Side-chain changes in a minibinder against the Tir chaperone CesT

The target is the Tir chaperone protein (CesT) from an unclassified Variovorax.

Target sequence: MNQEHFKEICEATAFALGHEPLLDDGRYSFSIDNVEVVLAFDATHDPDSIACYIDLGVVSPDDKARVCEQLLELNLKEHSAYGGGYAFDIGMSRAIFCTHLLDADVLDGEYIADALRTHVENTEAARRMVADPLDCEASPLEEGGDLFMAAMA

Starting binder sequence: MKKQLKKIFEKIAEKYSDLDPEDKEFLKNLYKDVLKEKGLSDPNAVLLFLYLFHRRKERKKEEKR

Modelled complex:
Amino acid sequence: MNQEHFKEICEATAFALGHEPLLDDGRYSFSIDNVEVVLAFDATHDPDSIACYIDLGVVSPDDKARVCEQLLELNLKEHSAYGGGYAFDIGMSRAIFCTHLLDADVLDGEYIADALRTHVENTEAARRMVADPLDCEASPLEEGGDLFMAAMA
Amino acid sequence: MKKQLKKIFEKIAEKYSDLDPEDKEFLKNLYKDVLKEKGLSDPNAVLLFLYLFHRRKERKKEEKR
Repeated sequence: MNQEHFKEICEATAFALGHEPLLDDGRYSFSIDNVEVVLAFDATHDPDSIACYIDLGVVSPDDKARVCEQLLELNLKEHSAYGGGYAFDIGMSRAIFCTHLLDADVLDGEYIADALRTHVENTEAARRMVADPLDCEASPLEEGGDLFMAAMA
Repeated sequence: MKKQLKKIFEKIAEKYSDLDPEDKEFLKNLYKDVLKEKGLSDPNAVLLFLYLFHRRKERKKEEKR
């Protein structure tokens, strides 16, 4: 795949999402359910895939350590990330999900639009954790571990 | 969505039609396993398939070195 093909794919994806085509040769950005998604292509280093970045939101300084720890835990547990990973952008103080669309030349704009919607959906829990990290610490499994409370009854 | 995903899988099969018989058998089994888990109405079917296929390709390249 080359830069011209990447442009064609991104224009088809924008059309499928109901967006106007972008005039940027290197990167294309989309808003899906108010989530920023960026597609990028590096013909030199990764000519067969499209890089995909999904925004998870700004991380406050007070929450940074806790959020980054939880992002690392997600990386450990989440095989459904399809080879992607959660990351923290120090310069922007934003959490992001980084992945790739492999074999992009067999894909089309309709499928890529659906794949991006799927990635936005699959990262919603992480986005909620970034927005309110204290609520995400309470899980049903941790509540189900009330052996101490049962013993003290 | 089923027709769309079937078309994508057909393009994948065409792209990799020159694989040796062992690798083709792997792809057939992977396809069956992915569809059993995800179905043809879930875009994750293609995402998972390509991820697992490319992961196997990388492991085989390392073993031959």

All structures and effects on binding described here are inferred by computation, and none has been measured.

The first mutant is L5K, in the binder's first helix, where the leucine lies against the target's Y111. Predicted binding is weaker than for the starting design, which remains the incumbent. The lysine finds no lasting partner on the target. The likely cost is the loss of nonpolar cover for the tyrosine ring, which a flexible, charged side chain supplies poorly.

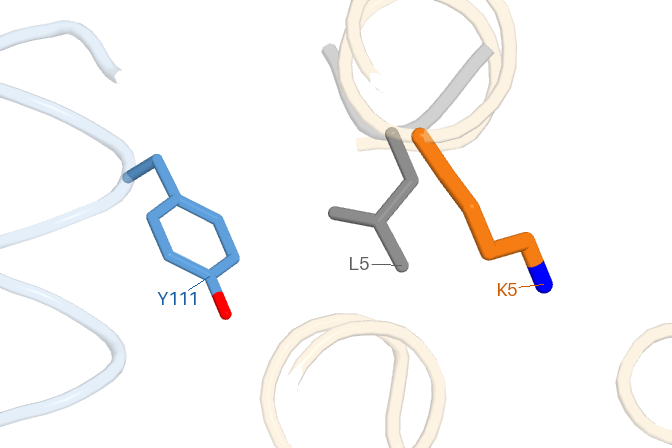
L5K beside target Y111, with the old side chain in gray, the new one in orange and the target residue in blue. In every panel, a dashed line is a polar contact in that particular model; the text follows the consensus of the predictions, so the two can differ.

P43V changes a proline in the binder's third helix that touches target D114 and hydrogen-bonds through its backbone to target Y111. Predicted binding is stronger, and this mutant becomes the incumbent. The hydrogen bond goes, but valine rests against D114, A115 and T118 on a target helix. Broader contact from a compact, branched side chain probably outweighs that loss.

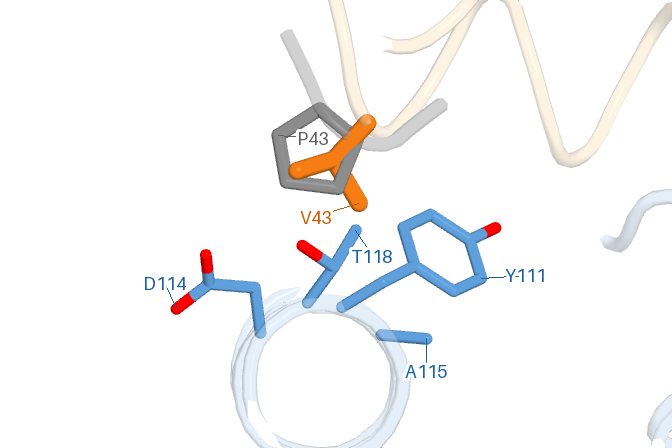
P43V with target Y111, D114, A115 and T118.

The next mutant is L19M+K38P+L48K+H54S. The binder's L19 and K38 lie in loops without steady target contact. In the third helix, L48 touches target Y82, while H54 lies against target L102 and D103 and hydrogen-bonds to the latter. The combination gives stronger predicted binding, and all four changes are carried forward. K48 still meets Y82, S54 only grazes L102, and the binder's K57 gains a salt bridge to D103. A smaller residue at 54 may let that lysine reach the aspartate, but no single change can be given the credit.

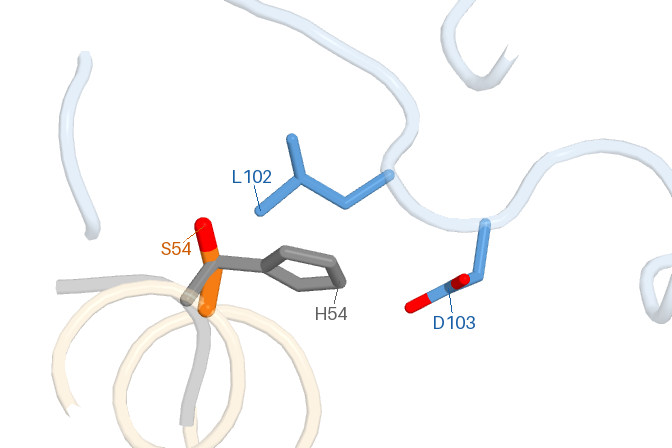
H54S with target L102 and D103.

K57E reverses the charge of the third-helix lysine that now pairs with target D103. Predicted binding is much weaker, so the incumbent stays. The glutamate loses the salt bridge and makes no steady contact in its place. An acid is presumably repelled by the same aspartate that attracts the lysine.

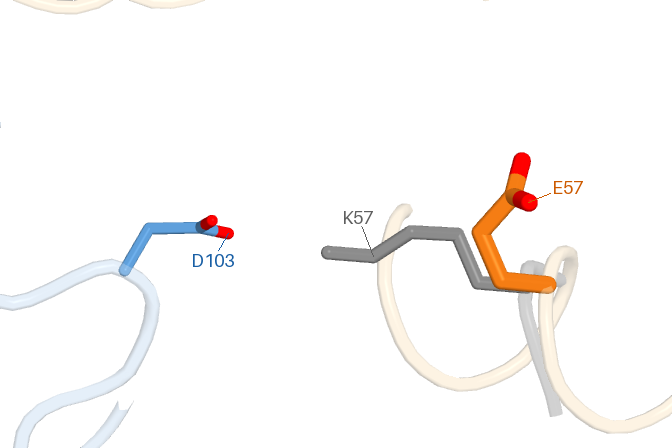
K57E with target D103.

L50D replaces a third-helix leucine that sits against target L102. The mutant is predicted to bind far more weakly and is dropped. Aspartate still touches L102, but it brings a negative charge close to target D103. Repulsion, added to the cost of stripping water from a carboxylate beside a leucine, is the likely explanation.

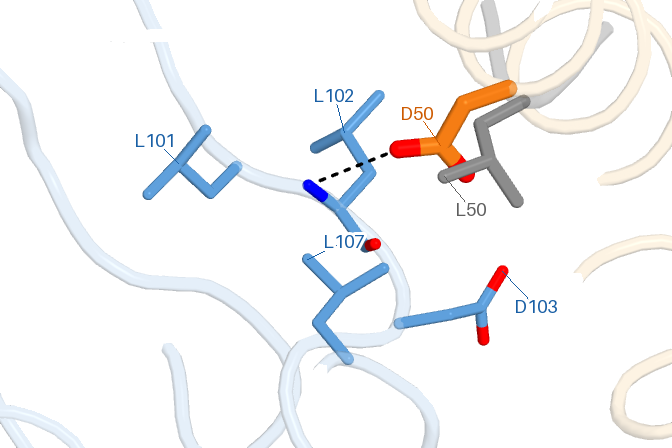
L50D among target L101, L102, D103 and L107.

A turn earlier in the same helix, L47V shortens a side chain that touches target Y82 and H119. Predicted binding is about the same, and the incumbent keeps its leucine. Valine holds on to Y82 but no longer reaches H119, which suggests that nonpolar contact with the tyrosine is the more important part of this position's job.

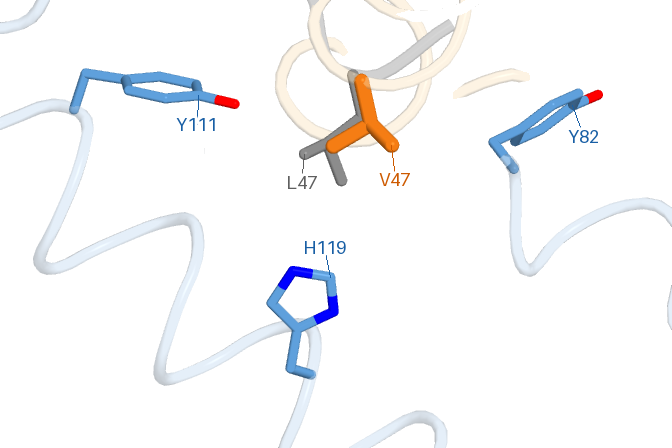
L47V with target Y82, Y111 and H119.

K48R exchanges one positive side chain for another where the binder's lysine lies along target Y82. The result is weaker predicted binding, and lysine stays. Arginine also touches Y82, and the binder's K15 even gains a salt bridge to target D48, so the contacts do not account for the loss.

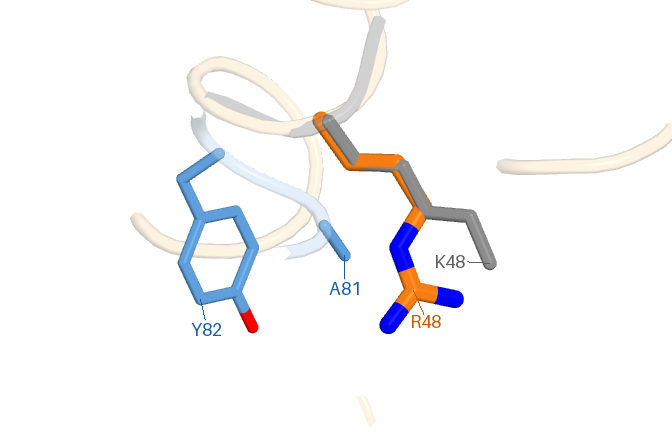
K48R with target A81 and Y82.

K11S+K15N+N44V+V46P alters both contacting helices. In the first, K11 touches target V106 and K15 forms salt bridges with target D103 and D105. In the third, N44 skims target Y82, T118 and N122, and V46 rests on target Y111. Predicted binding is much weaker, and none of the changes is kept. S11, V44 and P46 touch V106, Y82 and Y111 respectively, but N15 has no steady partner and the binder shifts on the target. The lost salt bridges and a proline straining the helix are both plausible causes, which this mutant cannot separate.

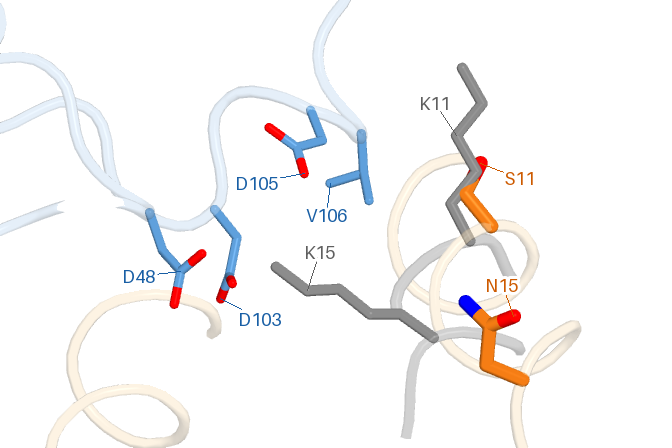
K15N and K11S with target D48, D103, D105 and V106.

L47H puts a polar ring in place of the leucine that contacts target Y82 and H119. Binding is predicted to be weaker, leaving the incumbent in place. Histidine stays against Y82 and hydrogen-bonds to its backbone, while the H119 contact disappears. Since valine gives up H119 at no evident cost, the polarity or shape of the histidine is the likelier problem, and the new hydrogen bond apparently does not compensate.

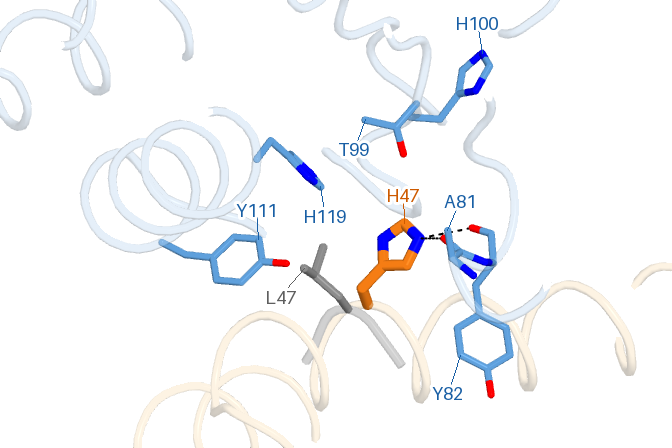
L47H with surrounding target residues, including Y82, Y111 and H119.

K15E reverses the charge of the first-helix lysine that bridges to target D103 and D105. Predicted binding is far weaker, and the change is discarded. The mutant cannot be placed on the target with confidence, so its contacts cannot be read. A reasonable inference is that a carboxylate is poorly tolerated facing this acidic stretch.

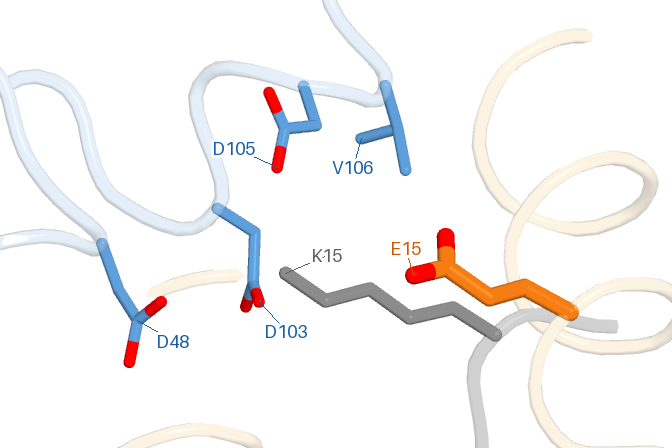
K15E with target D48, D103, D105 and V106.

Next door, Y16H replaces a binder tyrosine that both leans on target D103 and hydrogen-bonds to it. This weakens predicted binding, so tyrosine is retained. Histidine makes only glancing contact with D103, probably because it is too short to put a donor where the tyrosine hydroxyl sits.

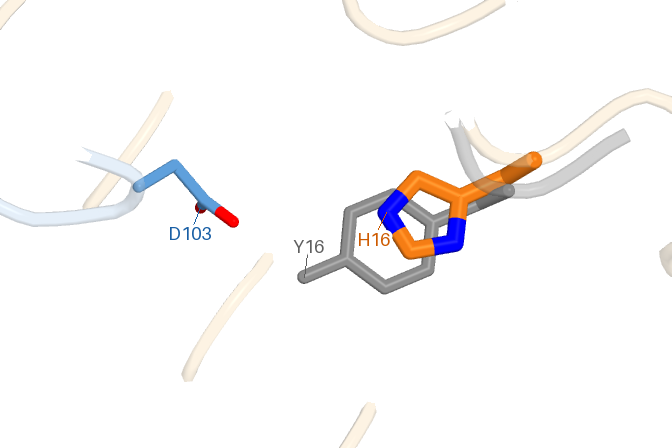
Y16H with target D103.

V43Y introduces a large aromatic side chain where the incumbent's valine meets target D114 and A115. Predicted binding comes out much weaker, and valine stays. The tyrosine touches target Y111 and D114 but not A115, and the binder's I8 loses its contact with Y111. The ring may be too bulky to settle against the target helix as valine does, disturbing the neighboring packing.

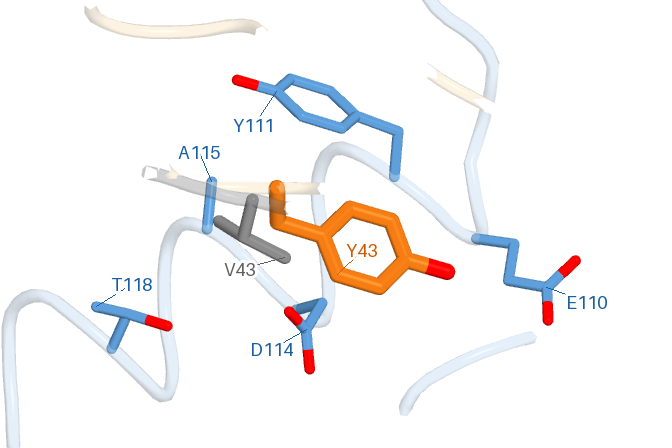
V43Y with target E110, Y111, D114, A115 and T118.

M19L+V43P+K48L+S54H restores the starting residues everywhere except position 38. In the incumbent, M19 has no steady target contact, V43 meets target D114 and A115, K48 lies on target Y82, and S54 brushes target L102. Predicted binding is weaker, and the incumbent holds. The hydrogen bonds from binder H54 to target D103 and from binder N44 to target Y82 return, but P43 misses A115 and the binder's K57 loses its salt bridge. This fits the idea that H54 and K57 compete for D103, although the reversions cannot be judged individually here.

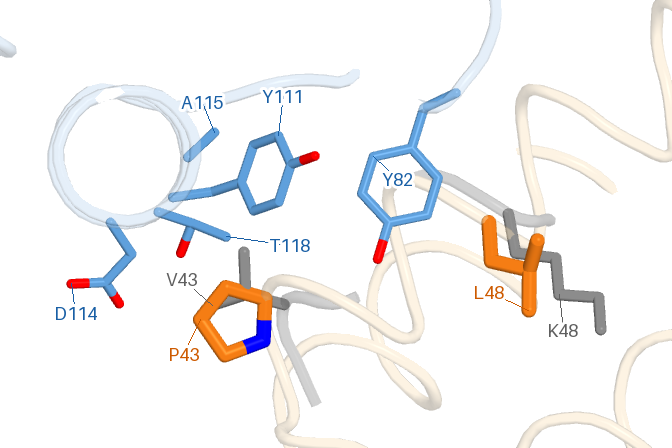
V43P and K48L with target Y82, Y111, D114, A115 and T118.

N44K lengthens a third-helix residue that only just reaches target Y82, T118 and N122. Predicted binding is stronger, making this the new incumbent. The lysine lies against Y82 and T118. Elsewhere, binder K15 gains a salt bridge to target D48, and binder L50 loses contact with target L102. The longer chain probably fills space that asparagine leaves open, and its charge may also suit this acidic target.

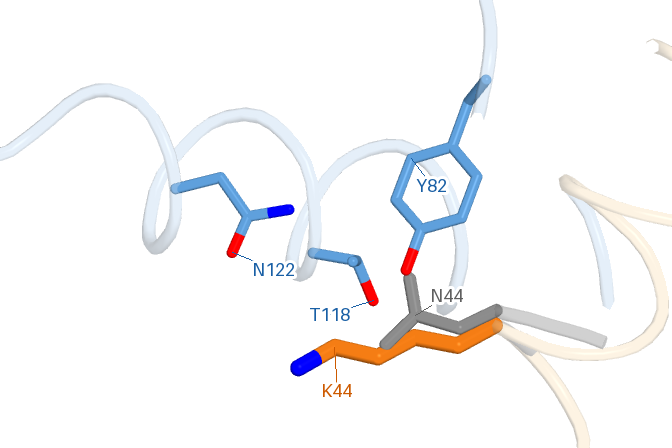
N44K with target Y82, T118 and N122.

Y51R replaces a third-helix tyrosine that covers the target loop at A81, Y82 and G83. The mutant has weaker predicted binding and is set aside. Arginine keeps Y82 and G83 and hydrogen-bonds to the backbone of target S80, but the A81 contact goes, as does the bridge from binder K15 to target D48. A flat, rigid ring seems to fit this loop better than a flexible, charged chain.

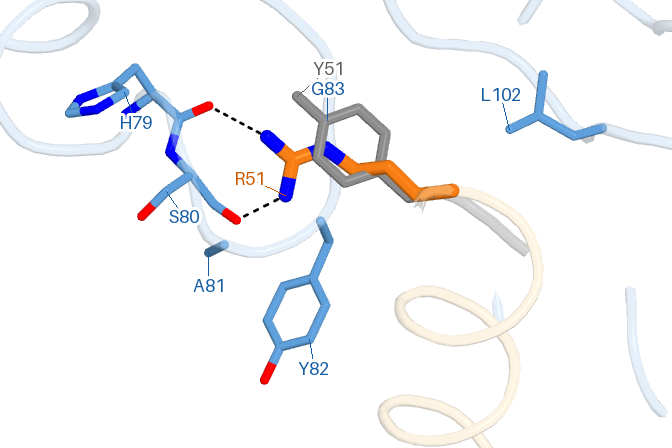
Y51R with nearby target residues, including S80, A81, Y82 and G83.

In Q4M+I12L+K44Q+E62R, the outgoing Q4 touches target Y111, I12 touches target D103 and V106, and K44 touches target Y82 and T118. The binder's E62, far along the third helix, has no steady partner. Predicted binding is essentially unchanged, and the incumbent stays. M4 adds target E110, L12 keeps the isoleucine's contacts, Q44 retains only Y82, and R62 stays free. The changes may each be mild, or gains and losses may cancel.

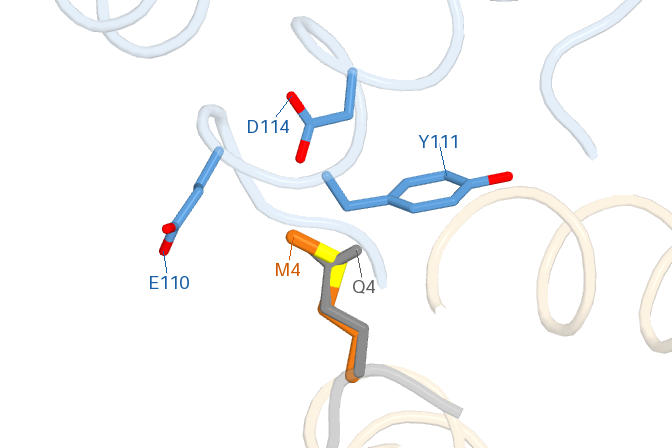
Q4M with target E110, Y111 and D114.

Q4R changes only that first-helix glutamine beside target Y111. There is no clear difference in predicted binding, so glutamine remains. Arginine keeps Y111 and adds a salt bridge to target D114, while binder I8 trades target L107 and Y111 for V106. The bridge may be worth little in competition with water, or the altered packing may offset it.

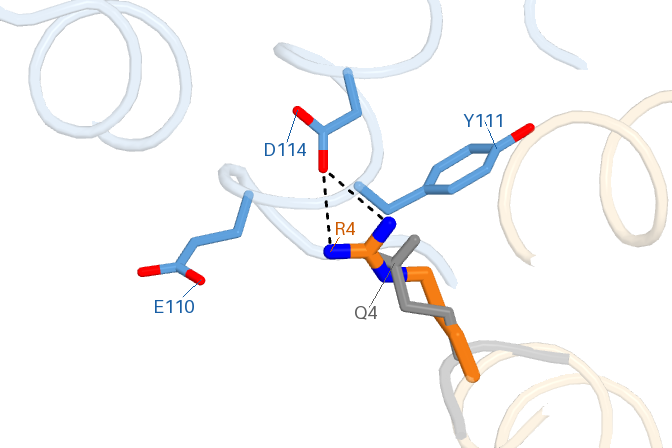
Q4R with target E110, Y111 and D114.

K48M removes the charge from the binder side chain lying along target Y82. Predicted binding holds about level, and lysine is kept. Methionine makes the same contact, suggesting that a slender chain against the ring matters more than the charge. Arginine's broader tip might then be why it fares worse.

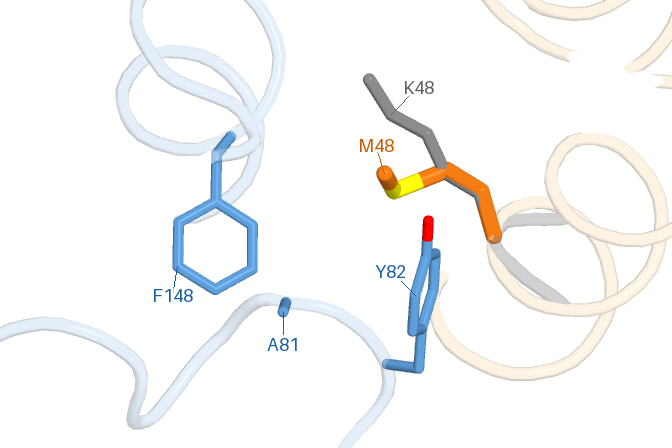
K48M with target A81, Y82 and F148, the old binder overlaid on the new pose.

V46L enlarges the third-helix valine that rests on target Y111. Predicted binding is much weaker, and the change is not adopted. Leucine still touches Y111, but the neighboring binder residue L47 loses target H119. That loss is tolerated in L47V, so it is unlikely to be the whole cause. The extra bulk may instead keep the helix from seating closely.

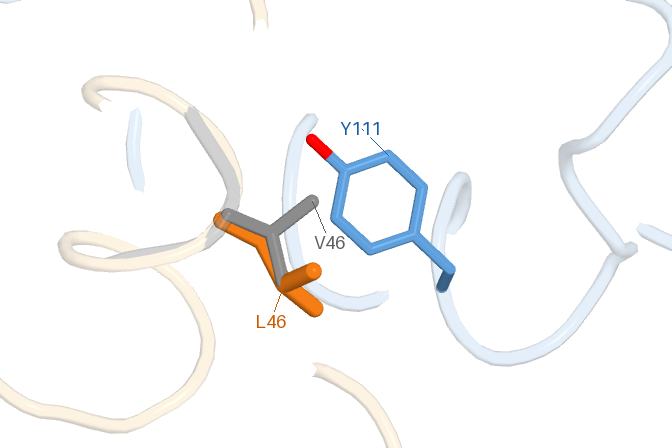
V46L with target Y111.

The best design overall is the incumbent carrying L19M+K38P+P43V+N44K+L48K+H54S. Its predicted binding is much stronger than that of the starting design, and its interface is modelled with confidence.

Final binder sequence: MKKQLKKIFEKIAEKYSDMDPEDKEFLKNLYKDVLKEPGLSDVKAVLKFLYLFSRRKERKKEEKR

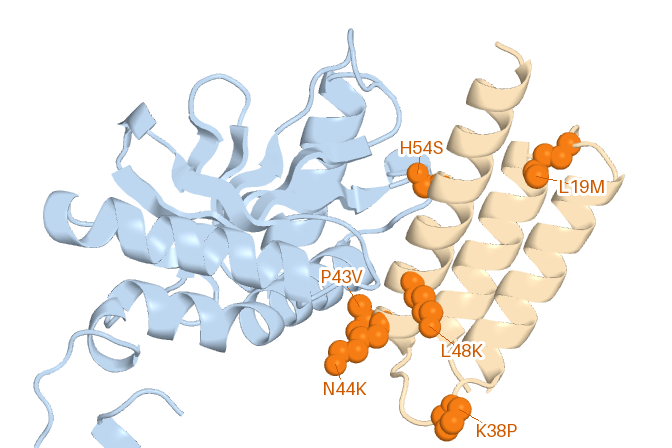
The whole final complex, with the target in pale blue, the binder in pale orange and side chains that differ from the start as orange spheres.

The predictions favor a binder that meets the target's acidic patch with positive charges and hydrogen-bond donors. Binder K15 pairs with target D48, D103 and D105, while binder K57 and Y16 converge on D103. A small residue at binder position 54 may help K57 get there, though that change is never tested alone. Binder K7 also pairs with target D108 in the final model. Acids at binder positions 15, 50 and 57 are strongly disfavored, and histidine is a poor substitute for tyrosine at 16.

Around target Y111 and its helix, the predictions favor compact nonpolar side chains. Valine suits binder positions 43 and 46, whereas tyrosine at 43 or leucine at 46 is very costly. Binder I8 and I12 extend the nonpolar contact across target L107 and V106, and binder position 4 appears permissive.

Around target Y82, the predictions favor a long side chain such as lysine at binder position 44, leucine or valine at 47, lysine or methionine at 48, and tyrosine at 51. They disfavor arginine at 48, and also histidine at 47 and arginine at 51, each of which gains a hydrogen bond at the apparent expense of a better-fitting surface.